Engineer: The site on this YbjN domain-containing protein from Henriciella mobilis is a face of β-strands, where hydrophobic and aromatic side chains lie among polar groups and acidic loops. How does a 63-residue minibinder cover the greasy parts while satisfying the polar ones?

The target sequence is: MEARPMKSLLIAAGLLALSLSAHAQETIVEYLSDDVVQTAFTENGSSDAQKLSSDGDEPIWAGTIDGYTIYLSGVACDEMNQQCQGLRLISIQNYPSNVTDKAAFLASTNEMFAAVKTASFDDESWMINYYVILNGGVTQQNINELTGIYVDLVETMFDRLSGDAEASE

The starting binder is: PRPKFEPGSPEDIEYLNKDGGPFRPYALARDILAALEKADAEGRLTPPMLARKALLERIVAGE

Structure prediction before any mutation:
């Protein structure tokens, strides 16, 4: 049996998948949802994205992208936490070992990058926070792109500016 | 339509922070840890998430 019908089906399935993916990326998003978040993480290479929070609680997802654990939380949510008109991207890491002046380091991140807010917890750890509104509607592709840019910023701040690999455990 | 509050009152400030919220990193860390604890109890955490849970436990304990 020749695979001619199988080749045609593979090409057609591939074209359909590309078309559906492009159409889904143009979908206008006004409220956060599991599908929106799963798509953003998967499109950026996560294979482990999951909603951590229970139904009824403020929604929080987590996933691993490029070796970083990234949290995504809903903000501007209704009373039932079913419709959130914003999202927050969050990463938490130890300071790289070569950072001795934490206040100066945090100030430099503000000077270099407009999109994120950083905070210190203690002498050992800090967070990068990025808040995004969905009011007025944005495309799914916009959310995928901002997630990727956020992870690139995280990599830059944790690994490239400090000269360290991911902080030791 | 926006509610009418006395400018600069506690109610006004809280409303203006509503959509973005105040930046409260320890409260955020506590919320993430609570969500991780629930997921851990259900056996859903991956090894990277478990490592981050340990970090968050230290952050919250040192608050």

Analyst: Comparing each mutant with the working design, the best so far, shows the trade-offs. Every structure and binding effect here is computed, not measured.

Engineer: In the binder's third helix, Arg52 rests on target Thr69 and hydrogen-bonds to the backbone of Ile92. What does R52F do?

Analyst: Predicted affinity is lower, so the starting binder stays. Phe52 lies against target Tyr71 and Ile92, but the hydrogen bond is gone. The ring probably cannot compensate for leaving that backbone group without a partner.

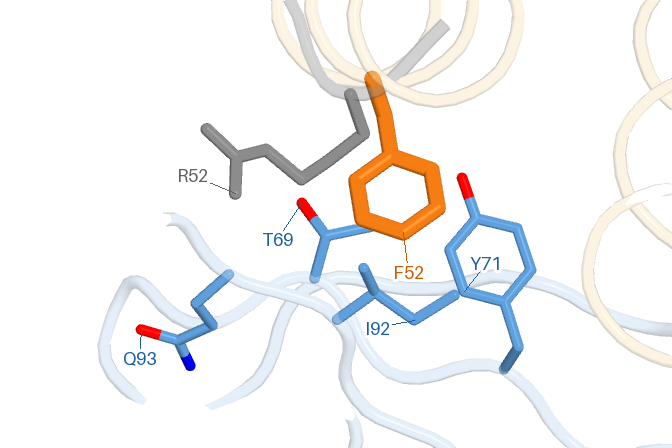
R52F near target Thr69, Tyr71 and Ile92, with the old side chain gray, the new one orange and target residues blue. Each close-up shows one of several predicted models, with close polar atoms joined by dashes; the text goes by what most predictions agree on, which may be fewer bonds.

Engineer: Further along that helix, Arg58 only grazes target Asn94. What about R58F?

Analyst: This mutant is predicted to bind worse and is dropped. Phe58 meets target Asp123, while binder Leu55 loses its contact with target Ile92. An acidic neighbor plausibly suits arginine better than a nonpolar ring.

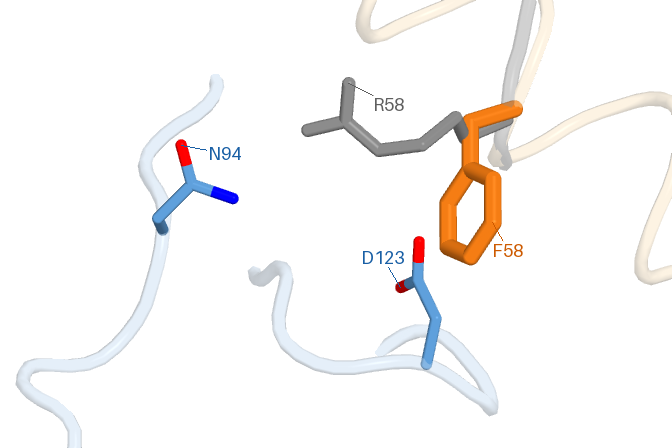
R58F with target Asn94 and Asp123.

Engineer: Asp19, in the binder's first helix, touches target Ala76, and its backbone bonds to Tyr131. The backbone of binder Gly20, in the following loop, bonds to target Arg88. How does D19Y/G20L fare?

Analyst: Computed binding goes up, and this becomes the working design. Tyr19 keeps the old contacts, reaches target Gln85 and Asn135, and hydrogen-bonds to Gln85. Leu20 gives up the Arg88 bond and just brushes Tyr131. Elsewhere, binder Arg58 gains a salt bridge to target Glu124. The ring's wider coverage may explain the gain, but neither replacement is tested alone.

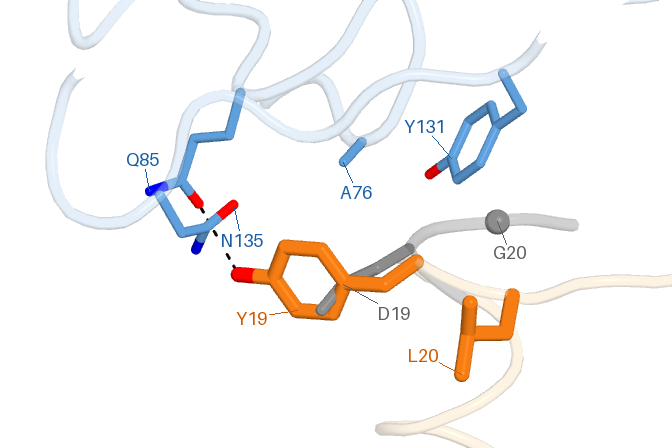
D19Y/G20L with target Ala76, Gln85, Tyr131 and Asn135.

Engineer: Leu56, in the binder's third helix, sits against target Ile92. And L56Y?

Analyst: Predicted affinity is far lower, and leucine stays. The mutant has no reliable modelled placement, so its contacts are unknown. Tyrosine may simply be too bulky for the space.

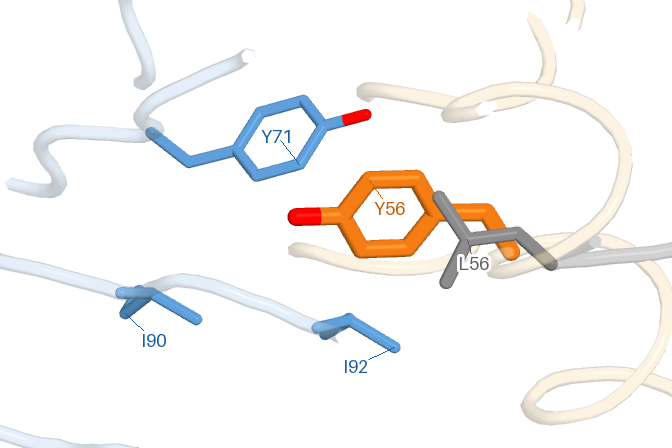
L56Y laid onto the earlier design's pose, with target Tyr71, Ile90 and Ile92.

Engineer: Its neighbor Leu55 contacts target Ile92 and Asn94. What happens with L55T?

Analyst: It is predicted to be harmless, though without a gain it is not kept. Thr55 hardly reaches target Ile92 or Asp123. Binder Ile59 now contacts Ile92, and binder Arg58 switches its salt bridge from target Glu124 to Asp123, so these neighbors may make up the loss.

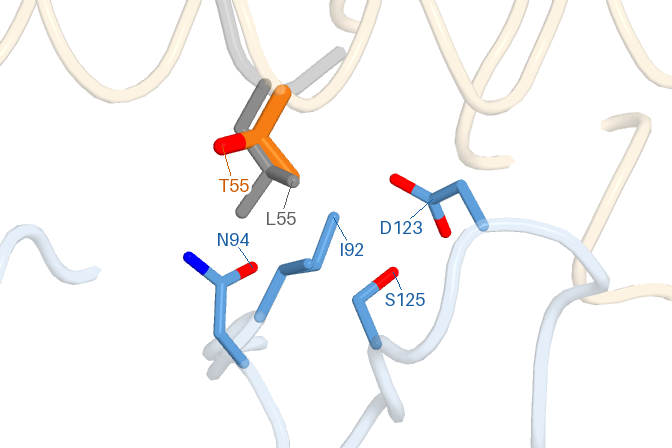
L55T with target Ile92, Asn94 and Asp123.

Engineer: In the binder's second helix, Ala35 lies against target Leu52. What does A35M give?

Analyst: Computed binding goes down sharply, and the replacement is discarded. No trustworthy arrangement of the complex emerges. My inference is that the helix approaches too closely here to admit a long side chain.

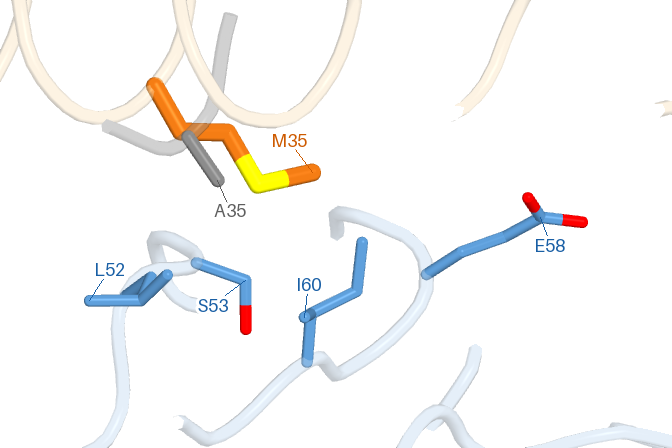
A35M with target Leu52, Ser53 and Ile60.

Engineer: And A35D, at that same contact with target Leu52?

Analyst: This one is predicted to bind far worse, so alanine remains. Asp35 presses on target Leu52, Ser53 and Ile60, with its charge close to Asp57. It likely pays for both repulsion and burying a carboxylate against hydrocarbon. Together, the two mutants suggest a small, nonpolar slot.

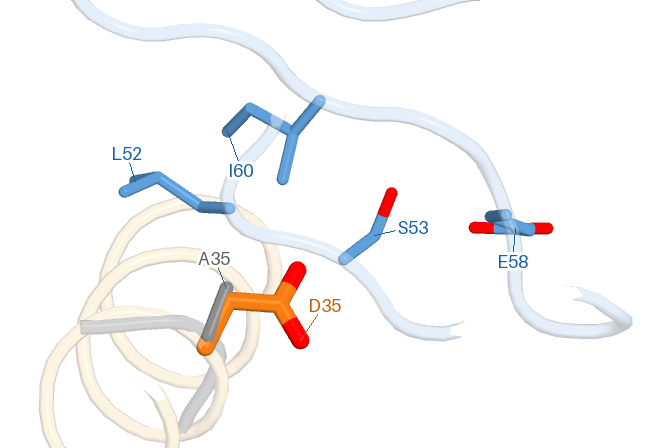
A35D with target Leu52, Ser53, Glu58 and Ile60.

Engineer: Binder Tyr19 covers target Ala76, Gln85 and Asn135. Tyr26, in the binder's second helix, rests on target Phe121 and hydrogen-bonds to Asp122. What about Y19E/Y26F?

Analyst: The pair is predicted to be harmful and is set aside. Glu19 retains only Ala76, losing even the backbone bond to target Tyr131. Phe26 keeps Phe121 but has no hydroxyl for Asp122. Either loss could be responsible.

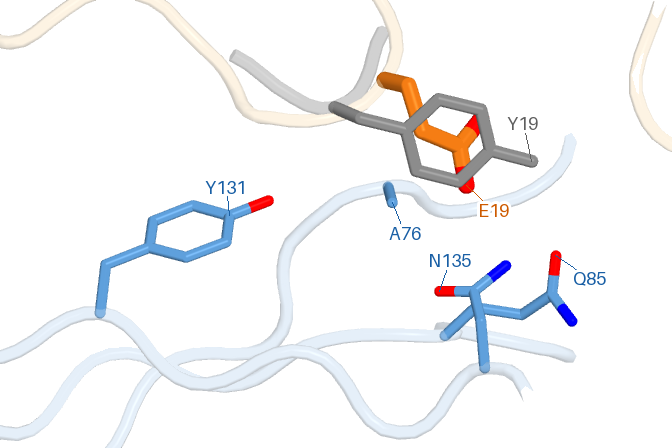
The Y19E replacement with target Ala76, Gln85, Tyr131 and Asn135.

Engineer: Gly21, in the loop after the binder's first helix, has no lasting contact with the target. What comes of G21P?

Analyst: Predicted affinity is higher, and Pro21 joins the working design. Its ring settles onto target Val75 and Tyr131, adding nonpolar contact where glycine offers no side chain. Proline may also stiffen the loop, reducing the cost of ordering it.

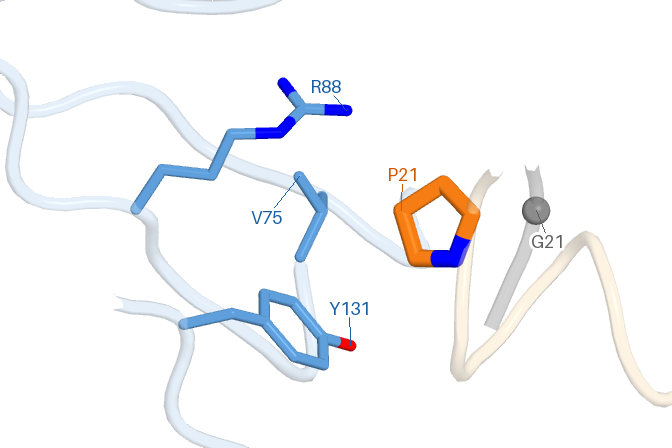
G21P with target Val75, Arg88 and Tyr131.

Engineer: Back at binder Tyr19, with its ring on target Ala76, Gln85 and Asn135 and its hydrogen bond to Gln85, what does Y19M do?

Analyst: Computed binding is about the same, so tyrosine stays. Met19 holds Ala76, Gln85 and the backbone bond to target Tyr131. Apparently neither the Gln85 hydrogen bond nor the Asn135 contact is essential.

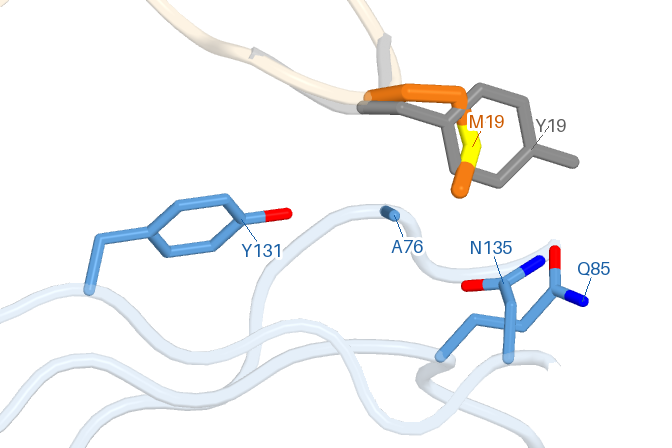
Y19M with target Ala76, Gln85, Tyr131 and Asn135.

Engineer: What if binder Leu56, on target Ile92, undergoes L56G?

Analyst: That is predicted to be very harmful, and it is rejected. Gly56 makes no stable target contact, and contacts shift elsewhere, with binder Leu28 leaving target Arg88, for example. Glycine probably leaves a cavity and weakens the helix. Given the tyrosine result, this position seems to need a closely matched size.

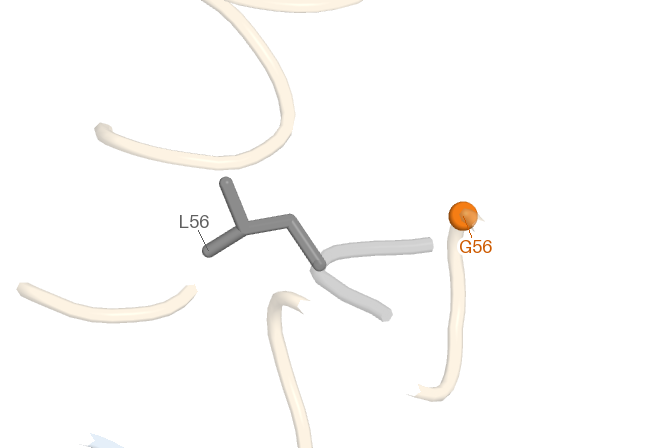
L56G with the old binder laid onto the new pose and no target residue near enough to draw.

Engineer: Binder Arg52 still touches target Thr69 and bonds to the Ile92 backbone. How about R52Q?

Analyst: The mutant is predicted to bind better and becomes the working design. Gln52 preserves both interactions, and also lies against target Tyr71 and hydrogen-bonds to it. Binder Pro48 picks up target Thr64. Phenylalanine also reaches Tyr71, so the likely advantage is an amide that satisfies polar groups there without bringing in a charge.

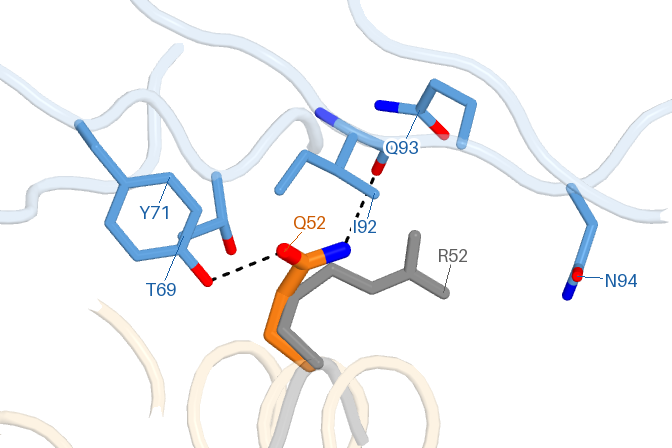
R52Q with target Thr69, Tyr71 and Ile92.

Engineer: Arg44, in the loop before the binder's third helix, hydrogen-bonds to target Gln50 and the backbones of Lys51 and Leu52. Binder Leu55 now touches target Ile92 and Gln93. What does R44L/L55Y do?

Analyst: Computed binding goes down, and neither replacement is kept. Tyr55 adds hydrogen bonds to target Gln93, Asn94 and Ser125, but Leu44 retains only its backbone bond to Gln50. Binder Thr46 and Pro48 also lose target Asp48 and Thr64, respectively. Loosening this loop may outweigh the new bonds, although the two effects cannot be separated.

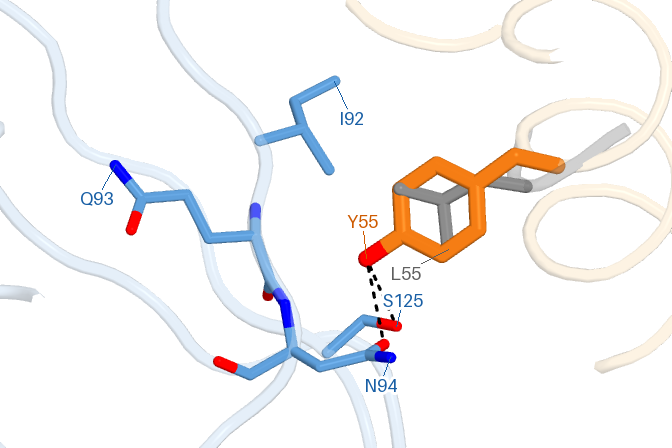
The L55Y replacement with target Ile92, Gln93, Asn94 and Ser125.

Engineer: Lys18, in the binder's first helix, just skims target Ala76. And K18R?

Analyst: Predicted affinity is essentially unchanged, and lysine stays. Arg18 is equally peripheral to Ala76, so exchanging one positive side chain for another probably offers the target nothing new.

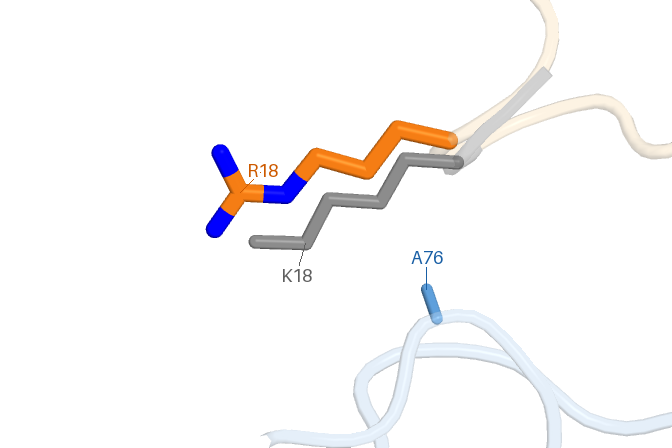
K18R with target Ala76.

Engineer: Next door, binder Tyr19 spans target Ala76, Gln85 and Asn135. What about Y19W?

Analyst: It is predicted to be harmless, but is not adopted. Trp19 covers the same residues and keeps the backbone bond to target Tyr131, without the hydrogen bond to Gln85. Alongside methionine, this suggests that a large, uncharged side chain matters more than the hydroxyl.

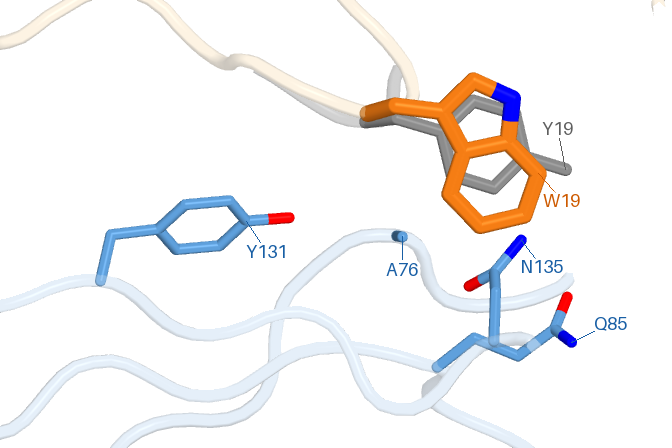
Y19W with target Ala76, Gln85, Tyr131 and Asn135.

Engineer: Binder Tyr26 now contacts only target Phe121. How does Y26W compare?

Analyst: The mutant is predicted to bind about as well, so Tyr26 remains. Trp26 also rests on Phe121, and its larger ring finds no further partner, which may be why nothing is gained.

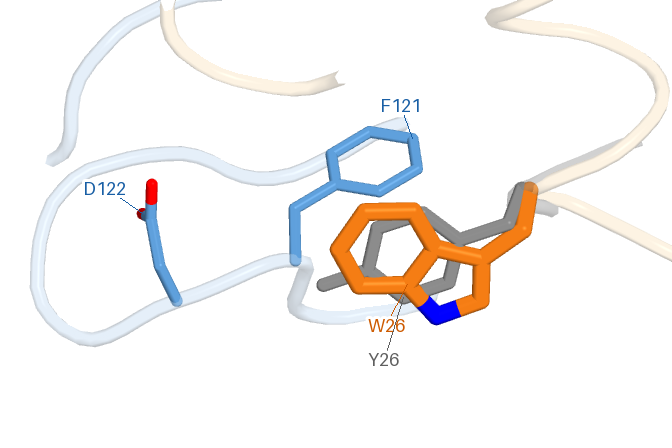
Y26W with target Phe121 and Asp122.

Engineer: Leu36, in the binder's second helix, nestles against target Leu52 and Tyr71. What follows from L36M?

Analyst: Computed binding holds level, and leucine is retained. Met36 touches the same residues, so a flexible hydrophobic side chain of similar size seems to serve equally.

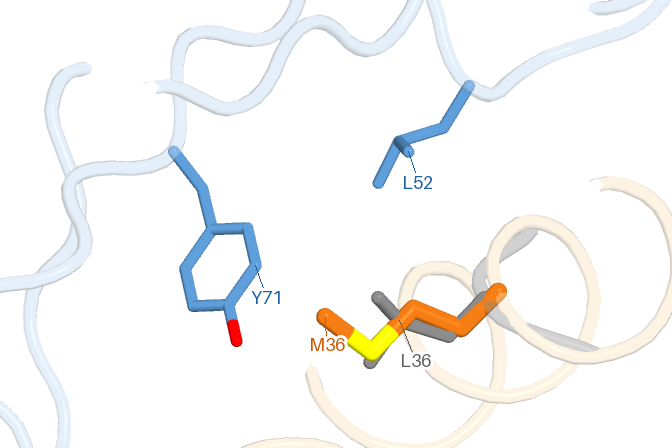
L36M with target Leu52 and Tyr71.

Engineer: In the same helix, binder Asp31 sits near the like charge of target Glu58. What does D31P do?

Analyst: Predicted affinity hardly moves, and Asp31 stays. Pro31 removes the charge pairing and lightly touches target Ile60. The repulsion may be weak, or proline's strain on the helix may cancel the relief; the contacts do not settle it.

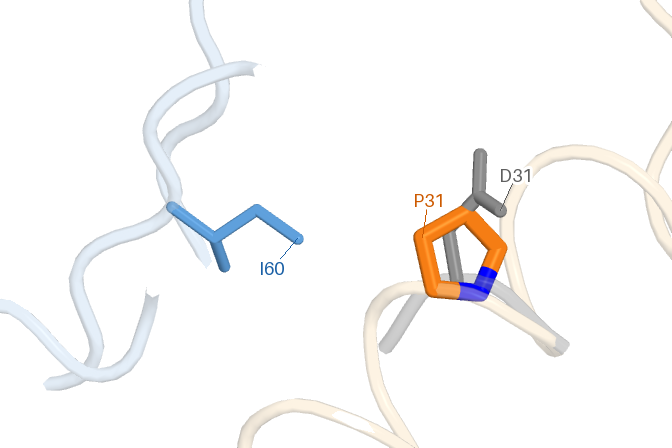
D31P with target Ile60.

Engineer: Which design comes out best overall?

Analyst: The one carrying D19Y/G20L/G21P/R52Q. It is predicted to bind far better than the starting binder, with a confidently modelled interface.

Its sequence is: PRPKFEPGSPEDIEYLNKYLPPFRPYALARDILAALEKADAEGRLTPPMLAQKALLERIVAGE

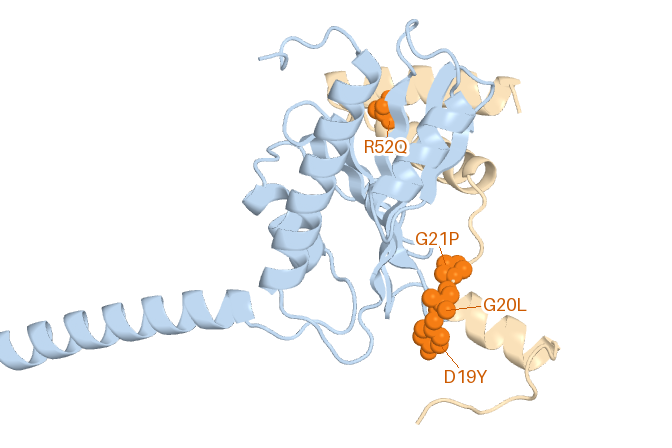
The final complex, with the target pale blue, the binder pale orange and side chains that differ from the start as orange spheres.

Engineer: So what does this target want from a binder?

Analyst: The predictions favor closely fitted hydrophobic contact across the strands. Binder Phe23, Pro25, Tyr26, Leu28 and Ile32 cover the surface formed by target Ala119, Phe121, Met127 and Ile90, though among these only position 26 is varied. The most sensitive binder positions are 35, where alanine suits target Leu52, and 56, where leucine suits target Ile92. Leucine or methionine serves at 36.

Around that core, the predictions favor a large, uncharged side chain at binder position 19, proline at 21 against target Val75 and Tyr131, and glutamine at 52, bonding to target Tyr71 and the Ile92 backbone. Binder Arg58 is worth keeping beside the target's acidic residues, and probably so is Arg44 for its loop hydrogen bonds. The things to avoid are bulk or negative charge at 35, a large ring or a missing side chain at 56, and phenylalanine at 52 or 58, where the target offers polar partners.